# Substitutions in a minibinder against Protein turtle homolog B

The target was a fibronectin type-III domain of human Protein turtle homolog B.

Target sequence: APGSVRVQVSMTTANVSWEPGYDGGYEQTFSVWMKRAQFGPHDWLSLPVPPGPSWLLVDTLEPETAYQFSVLAQNKLGTSAFSEVVTVNTLAF

Starting binder sequence: SKSPEQLELEEAAEEQKKYGDKISDEKFDELLKELYEKYGVSEEDQKKIKKKAKKKYNAYTGIMTERAAKYMIDVTIQNHLRKKKEELLNQ

This is the structural model for those sequences.
């Protein structure tokens, strides 16, 4: 599982970063999973991450709102476990 | 042993594997229309909201179920209307 997930927020953005960990000998890709904390499980949204960076800037978030983030690694054989879920609040207007 | 949040996320991910694919452009437009009616969105606001929602749809979605798309549009409409109301109150 990706480790050390950190989220730095502004009013409408969240910069999600992680440590990628060992890839098991196969090229791996990452996705950032996001949900507004007050909404239910069907609202989890998977955001693909471009190859290379171990971060993703997420925009168009609501101010003063709790969001949950987790990171998943994937290769041709399958998926890793999800990272721990990190909950953050975006800043006020 | 897993947090409630991790269990919820794992269930969501498993459910999304069952449904798989990104909704069509036609379905996305149908959801917009449905939600415009729900909130009574003016034609002027519809144009602005569609632009914002379409940008998100195109940029974020490798996988976007109908339910996730409806949520995204719903939030986009509510944000737009809230900001417009706040702008008027600050005049």
């Amino acid at each position: 599982a990706p480790g050390s997930v950190r989220v730095q927020v502004s009013m409408t953005t969240a910069n999600v970063s992680w440590e990628p960990g060992y890839d098991g000998g196969y090229e791996q890709t990452f996705s950032v999973w996001m949900k507004r904390a007050q909404f239910g499980p069907h609202d989890w949204l998977s955001l693909p991450v471009p190859p290379g960076p171990s971060w993703l800037l997420v925009d168009t978030l609501e101010p003063e709102t709790a969001y949950q983030f987790s990171v998943l690694a994937q290769n041709k054989l399958g998926t890793s476990a999800f990272s721990e879920v990190v909950t953050v609040n975006t800043l006020a207007f | 042993s897993k947090s409630p949040e991790q269990l919820e996320l794992e269930e969501a991910a498993e459910e999304q594997k069952k449904y798989g694919d990104k909704i069509s452009d036609e379905k996305f437009d149908e959801l917009l229309k449905e939600l415009y009616e729900k909130y009574g969105v003016s034609e002027e606001d519809q144009k602005k909201i569609k632009k914002k929602a379409k940008k998100k749809y195109n940029a974020y979605t490798g996988i976007m179920t109908e339910r996730a798309a409806k949520y995204m549009i719903d939030v986009t409409i509510q944000n737009h209307l809230r900001k417009k109301k706040e702008e008027l109150l600050n005049q």

All structures and binding outcomes described here were computed predictions, and none was measured experimentally.

## 1. Y71->I + E86->D

Binder residues Y71 and E86, both on helix 4, made no consistent contact with the target. The mutant ranked lower than the starting design, which remained the reference, the best design so far and the parent of the next mutant. No reliable binding pose emerged, so contacts could not explain the loss.

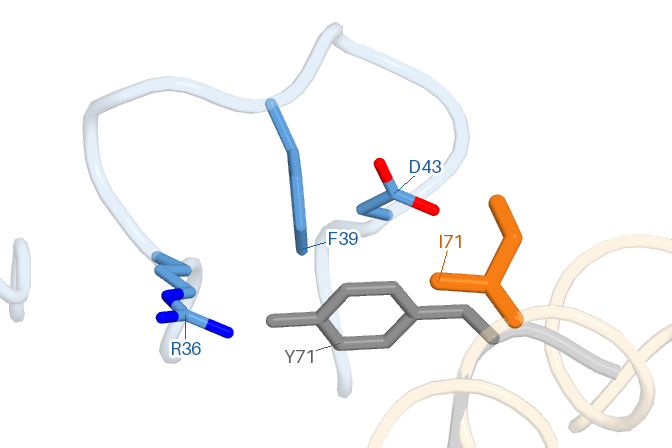
Y71->I overlaid on the reference pose, with the old side chain in gray, the new one in orange and target R36, F39 and D43 in blue. In every panel, a dashed line is a polar contact in that particular model; some don't hold up in repeat predictions, and the text doesn't count them.

## 2. E10->L + Y71->P

E10, on binder helix 1, grazed target F82, while Y71 had no regular partner. The pair was predicted to be harmful and was dropped. The mutant could not be placed on the target with confidence. Proline lacks the backbone NH needed for helical hydrogen bonding and may have disturbed helix 4.

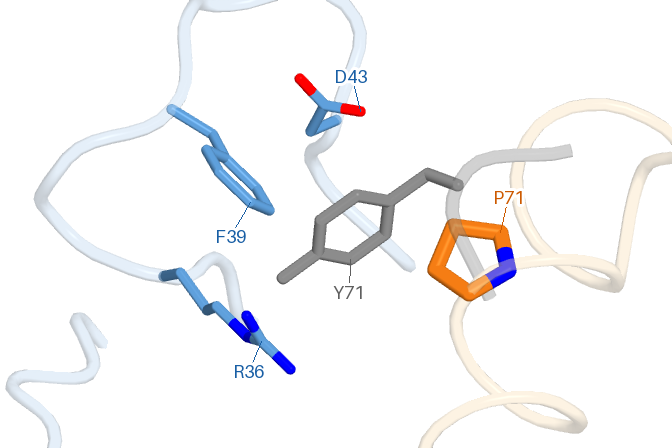
Y71->P, shown with target R36, F39 and D43.

## 3. Y71->V + R82->Y

Neither Y71 nor R82, farther along binder helix 4, engaged the target consistently. Predicted binding was reduced, and the reference stood. The pose was too uncertain to interpret, although valine's low helix propensity was one possible cost.

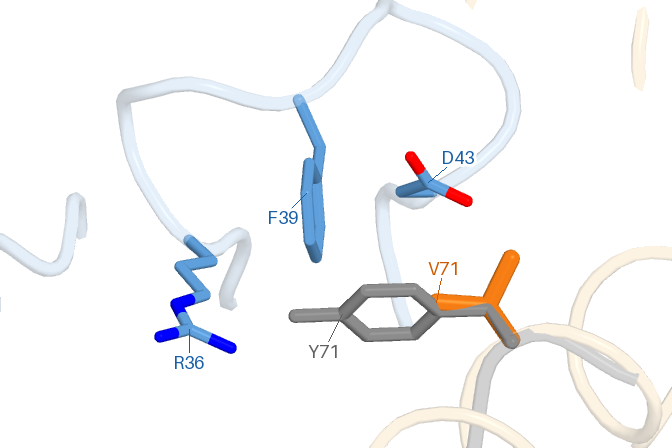
Y71->V superimposed on the reference pose, with target R36, F39 and D43.

## 4. Y71->M + R82->V

The same two unengaged binder positions received methionine and valine. This mutant ranked lower and was set aside, with no dependable pose. Methionine suits helices well, so poor helix formation at position 71 seemed an insufficient explanation for all the nonpolar replacements.

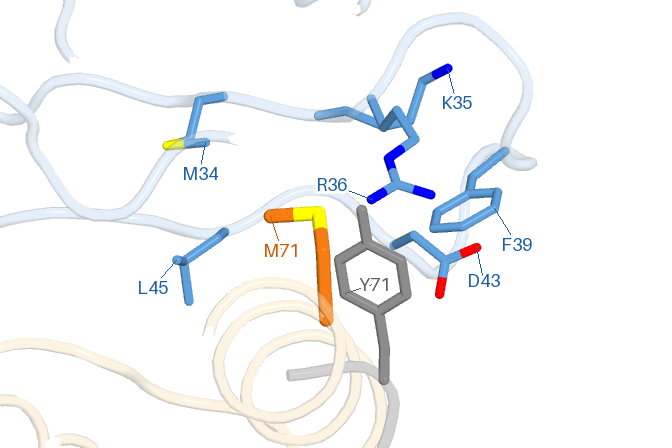
Y71->M among target residues including R36, F39, D43 and L45.

## 5. A12->R + E15->G

On binder helix 1, A12 rested against target W44 and E15 hydrogen-bonded to target H42. The substitutions were predicted to diminish binding and were not kept. The bound arrangement was uncertain. Arginine may have been too large beside the tryptophan, while glycine removed a hydrogen-bonding side chain and could have loosened the helix.

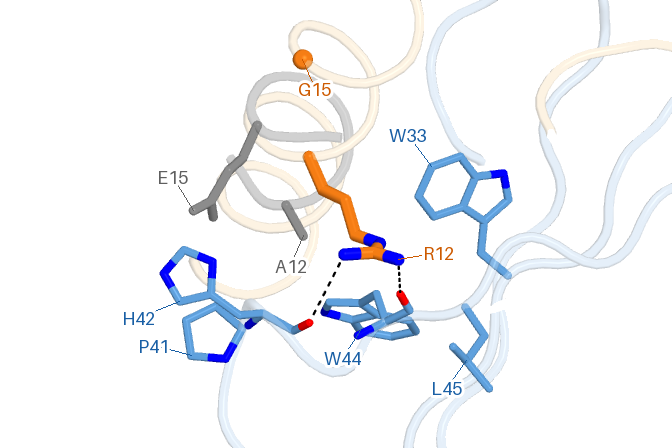
A12->R + E15->G, with target W33, P41, H42 and W44.

## 6. L9->M + R67->L

L9, on binder helix 1, lay against an aromatic patch formed by target W33, W44 and F82. R67, on helix 4, contacted target H42. Predicted binding was reduced, leaving the reference in place. Without a trustworthy pose, the loss could not be traced to either site.

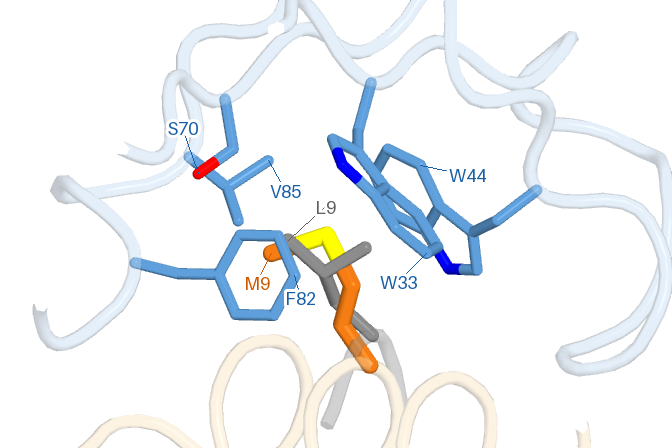
L9->M beside target W33, W44, S70, F82 and V85.

## 7. L9->W + Y60->M + I63->Q

Binder L9 occupied the aromatic patch. In a binder loop, Y60 brushed target S46, L47 and P48, and I63 brushed S46. The combination was predicted to be harmful and was discarded. No convincing pose was found; tryptophan may have crowded the patch, but the loop substitutions could also have contributed.

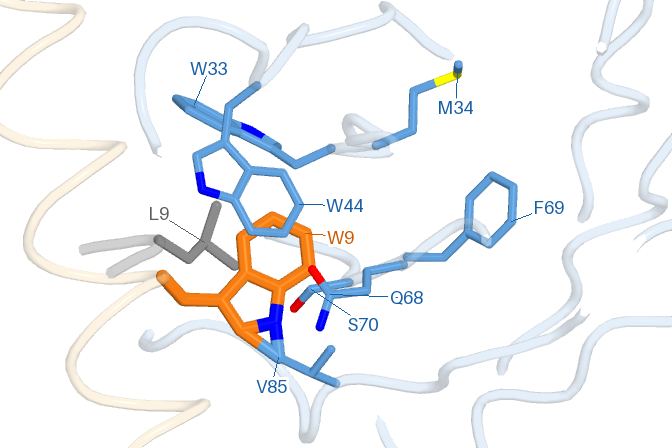
L9->W among target residues including W33, W44, S70 and V85.

## 8. Q16->F + V75->K + N79->R

Q16, on binder helix 1, touched target W33 and hydrogen-bonded to the backbone of target W44. V75 and N79, on helix 4, had no stable contacts. Predicted binding was essentially unchanged, and the reference was retained. The mutant's placement was unreliable, so the tie said little about what these positions preferred.

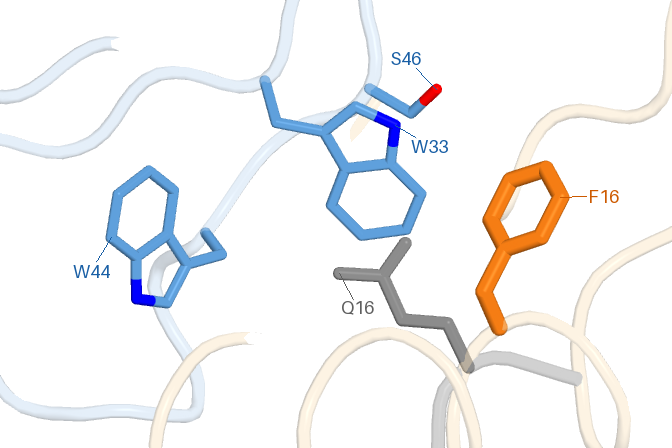
Q16->F, with target W33, W44 and S46.

## 9. Y60->V + Y71->D

Binder Y60 made only glancing contact with the target strand from S46 to P48, and Y71 still lacked a partner. The pair was predicted to boost binding greatly, and the mutant became the reference.

The binder shifted on the target. D71 formed a salt bridge with target R36 and lay against F39, though it also approached the like charge of target E62. V60 met target L45. Elsewhere, binder K56 gained a salt bridge to target D59 and a hydrogen bond to its backbone, and binder T61 paired backbone to backbone with target S46. Binder Q16 lost its hydrogen bond to target W44.

Charge pairing with R36, which no earlier residue at position 71 could offer, plausibly anchored helix 4. The smaller valine may also have let the loop settle, and the two effects were not separated.

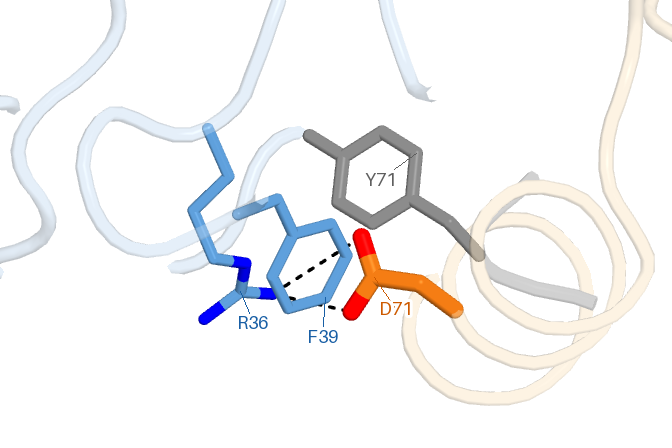
Y71->D with target R36 and F39, the previous binder overlaid on the new pose.

## 10. A13->L + E86->L

A13, on binder helix 1, contacted target W33 and F82, while binder E86 just reached target F93. Predicted binding was improved, and both substitutions were carried forward. L13 kept both aromatic partners and added target L72, and L86 settled against F93. Binder R82 gained a salt bridge with target E62, which no longer lay close to binder D71. Fuller hydrophobic packing at either site and better charge pairing were likely contributors.

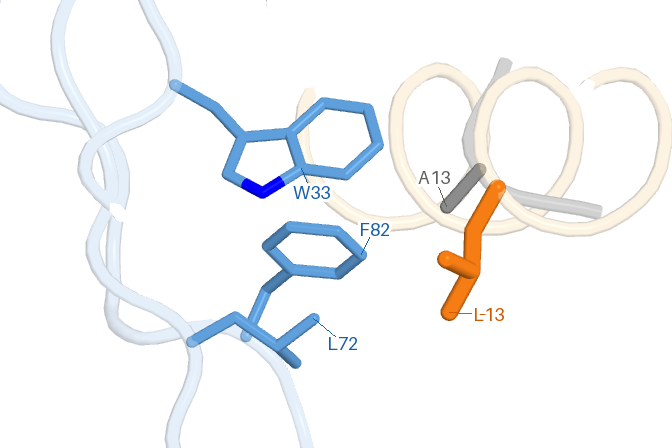
A13->L beside target W33, L72 and F82.

## 11. L13->A + T61->G

Binder L13 covered target W33, L72 and F82. T61, in the binder loop, hydrogen-bonded to target S46 and leaned on P48. The pair was predicted to be harmless, but the reference was kept.

A13 lost L72, and G61 had no lasting contact. The salt bridge from binder K56 and packing by binder V60 and T76 also disappeared, while binder Q16 regained its hydrogen bond to the target W44 backbone. The contacts did not readily explain why these losses cost so little.

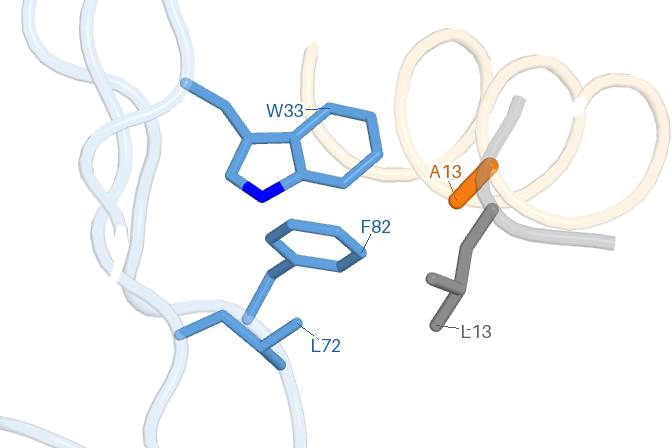
L13->A, with target W33, L72 and F82.

## 12. L9->F + L13->F + A68->N

Both binder leucines sat on the aromatic patch, and A68, on helix 4, lightly touched target D43 and L45. The mutant ranked far lower and was rejected.

F9 additionally reached target S70 and V85, F13 lost target F82, and N68 packed against D43 and L45 and hydrogen-bonded to the D43 backbone. Binder E8 lost its hydrogen bond to target W44, and binder T65 and T76 lost packing contacts. The larger side chains may have gained local contacts at the expense of the overall fit.

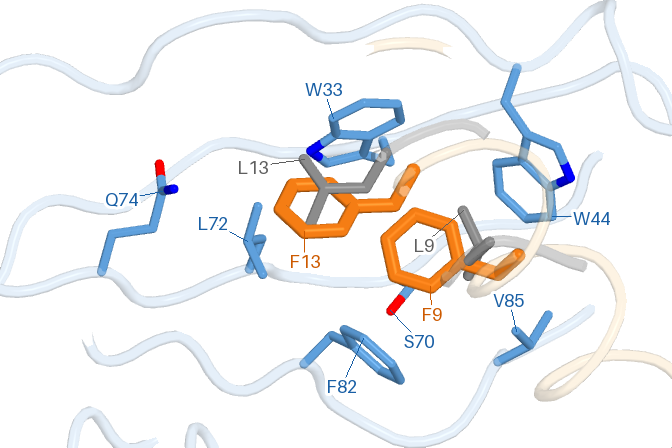
L9->F + L13->F among target residues including W33, W44, L72 and F82.

## 13. E8->R + R67->S

E8, on binder helix 1, lay against target P41 and W44 and hydrogen-bonded to the latter. Binder R67 contacted target F39 and formed a salt bridge with D43. Predicted binding was sharply reduced, and neither substitution was kept.

R8 retained only P41. S67 hydrogen-bonded to D43, which binder A68 now also contacted, but the salt bridge and F39 packing were gone. Both substitutions probably worsened charge complementarity, since position 8 had paired with the positive target K35 in the starting design.

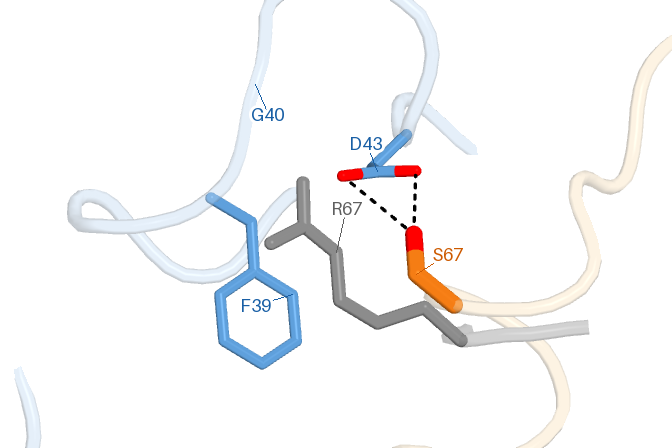
R67->S beside target F39, G40 and D43.

## 14. A12->S + L13->A + Q16->R

Along binder helix 1, A12 skimmed target W33, P41 and W44, L13 spanned W33, L72 and F82, and Q16 touched W33. The combination was predicted to be harmful, so the reference stood.

S12 and R16 contacted target P41 and W44, respectively, and hydrogen-bonded to their backbones. A13 gave up L72, and binder V60 lost target L45. The new polar bonds apparently did not repay the lost packing, although mutant 11 had tolerated both losses, which cast suspicion on S12 or R16.

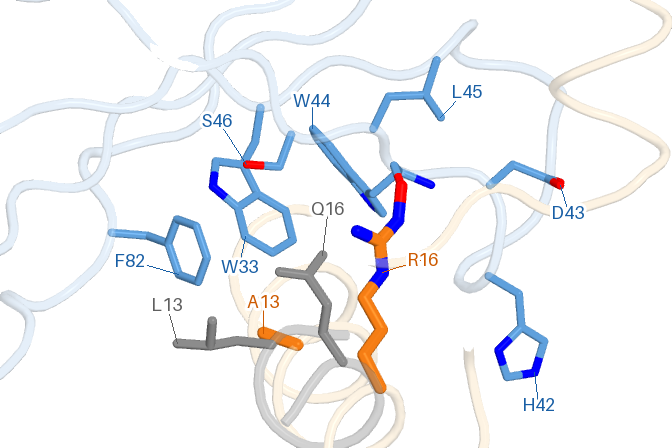
L13->A + Q16->R, with target residues including W33, W44 and F82.

## 15. L9->N + A59->Q + M72->I

Binder L9 contacted target W33, W44 and F82. A59, on helix 3, grazed target S46 to P48, and M72, on helix 4, grazed target L45. The mutant ranked higher and became the reference.

N9 left W33 but kept W44 and F82 and hydrogen-bonded to target S70. Q59 and I72 made only faint contacts. Binder A12 now packed against W33 and binder E15 against target H42, while binder Q6 lost a hydrogen bond and M64 a packing contact. A compact polar residue may have suited the serine beside the aromatic rings, though its effect was not isolated.

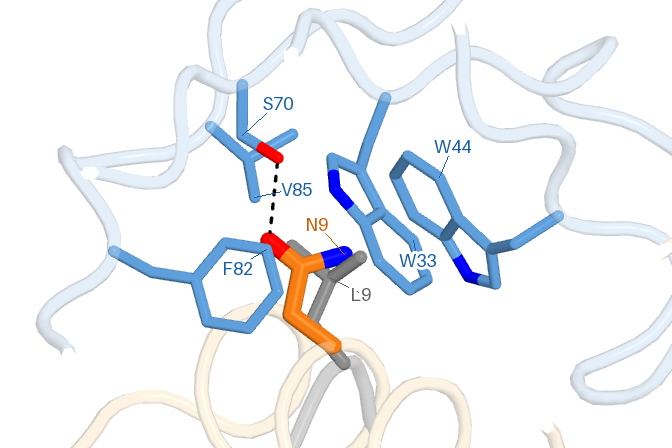
L9->N beside target W33, W44, S70, F82 and V85.

## 16. A12->F + T61->F + V75->I

Binder A12 nestled against target W33 and W44, T61 held target S46 and P48, and V75 lay across target T60, L61 and E62. The substitutions were predicted to diminish binding and were dropped.

The pose moved. I75 kept the same partners, and F61 preserved the backbone pairing, but F12 had no steady contact. Binder E5 lost target V85, and E8 lost its bonds to target K35 and W44. These losses clustered on helix 1, suggesting that phenylalanine did not fit at position 12.

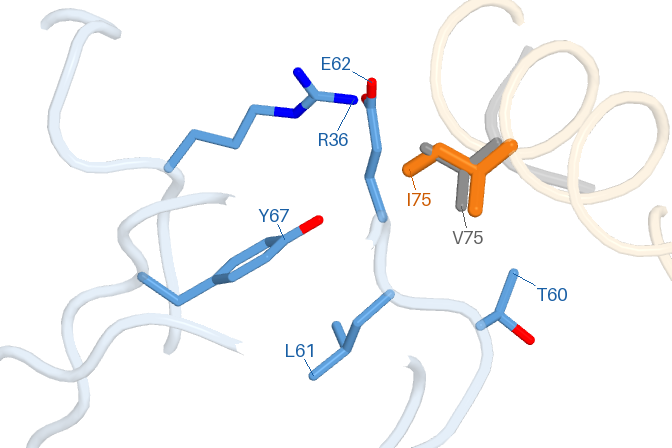
V75->I, with target residues including T60, L61 and E62.

## 17. E10->K + L13->V

Binder E10 only skirted target F82, whereas L13 packed against W33, L72 and F82. Predicted binding was reduced, and the reference was retained.

K10 made no persistent contact, and V13 reached only W33. Binder E8 and N9 lost their hydrogen bonds and A12 lost W33, although binder Q59, T61 and M64 gained contacts. Because alanine had once been tolerated at position 13, valine's branched shape or the charge reversal at position 10 seemed a likelier cause than smaller size alone.

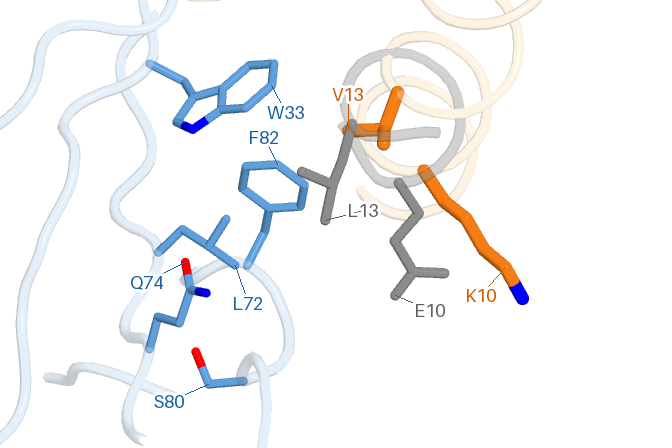
L13->V + E10->K, with target residues including W33, L72 and F82.

## The final design and what the target favored

Mutant 15 was the best overall and ranked far higher than the start, with a confidently predicted interface. It carried L9->N + A13->L + A59->Q + Y60->V + Y71->D + M72->I + E86->L.

Final binder sequence: SKSPEQLENEEALEEQKKYGDKISDEKFDELLKELYEKYGVSEEDQKKIKKKAKKKYNQVTGIMTERAAKDIIDVTIQNHLRKKKLELLNQ

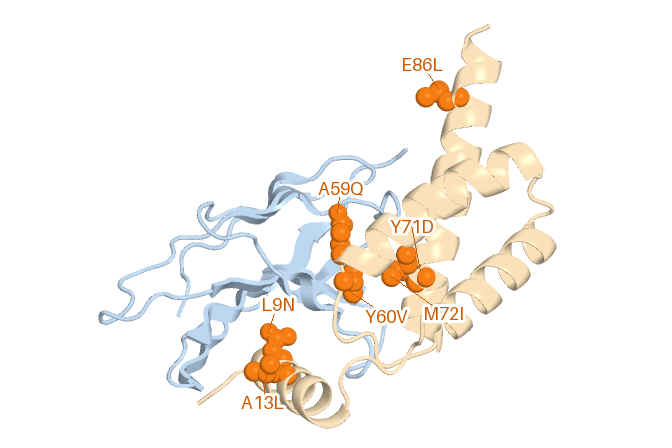
The final complex, with the target in pale blue, the binder in pale orange and the substituted side chains as orange spheres.

On binder helix 1, the predictions favored a close fit to target W33, W44 and F82: a compact hydrogen-bonding residue at 9 near target S70, alanine at 12, and leucine at 13 reaching target L72. Glutamate at 8 complemented target K35 and W44.

On binder helix 4, they favored matched charges, with R67 facing target D43, D71 facing target R36, and R82 facing target E62. Between these helices, binder K56 paired with target D59, a small hydrophobic residue at 60 covered target L45 and L47, and the backbone at 61 bonded to target S46, though that bond appeared dispensable in one mutant.

The predictions disfavored bulky aromatics at binder positions 9, 12 and 13, nonpolar residues at 71, and reversing the charge at 8 while removing it at 67. Every mutant combined substitutions, so these preferences for individual positions remained inferences.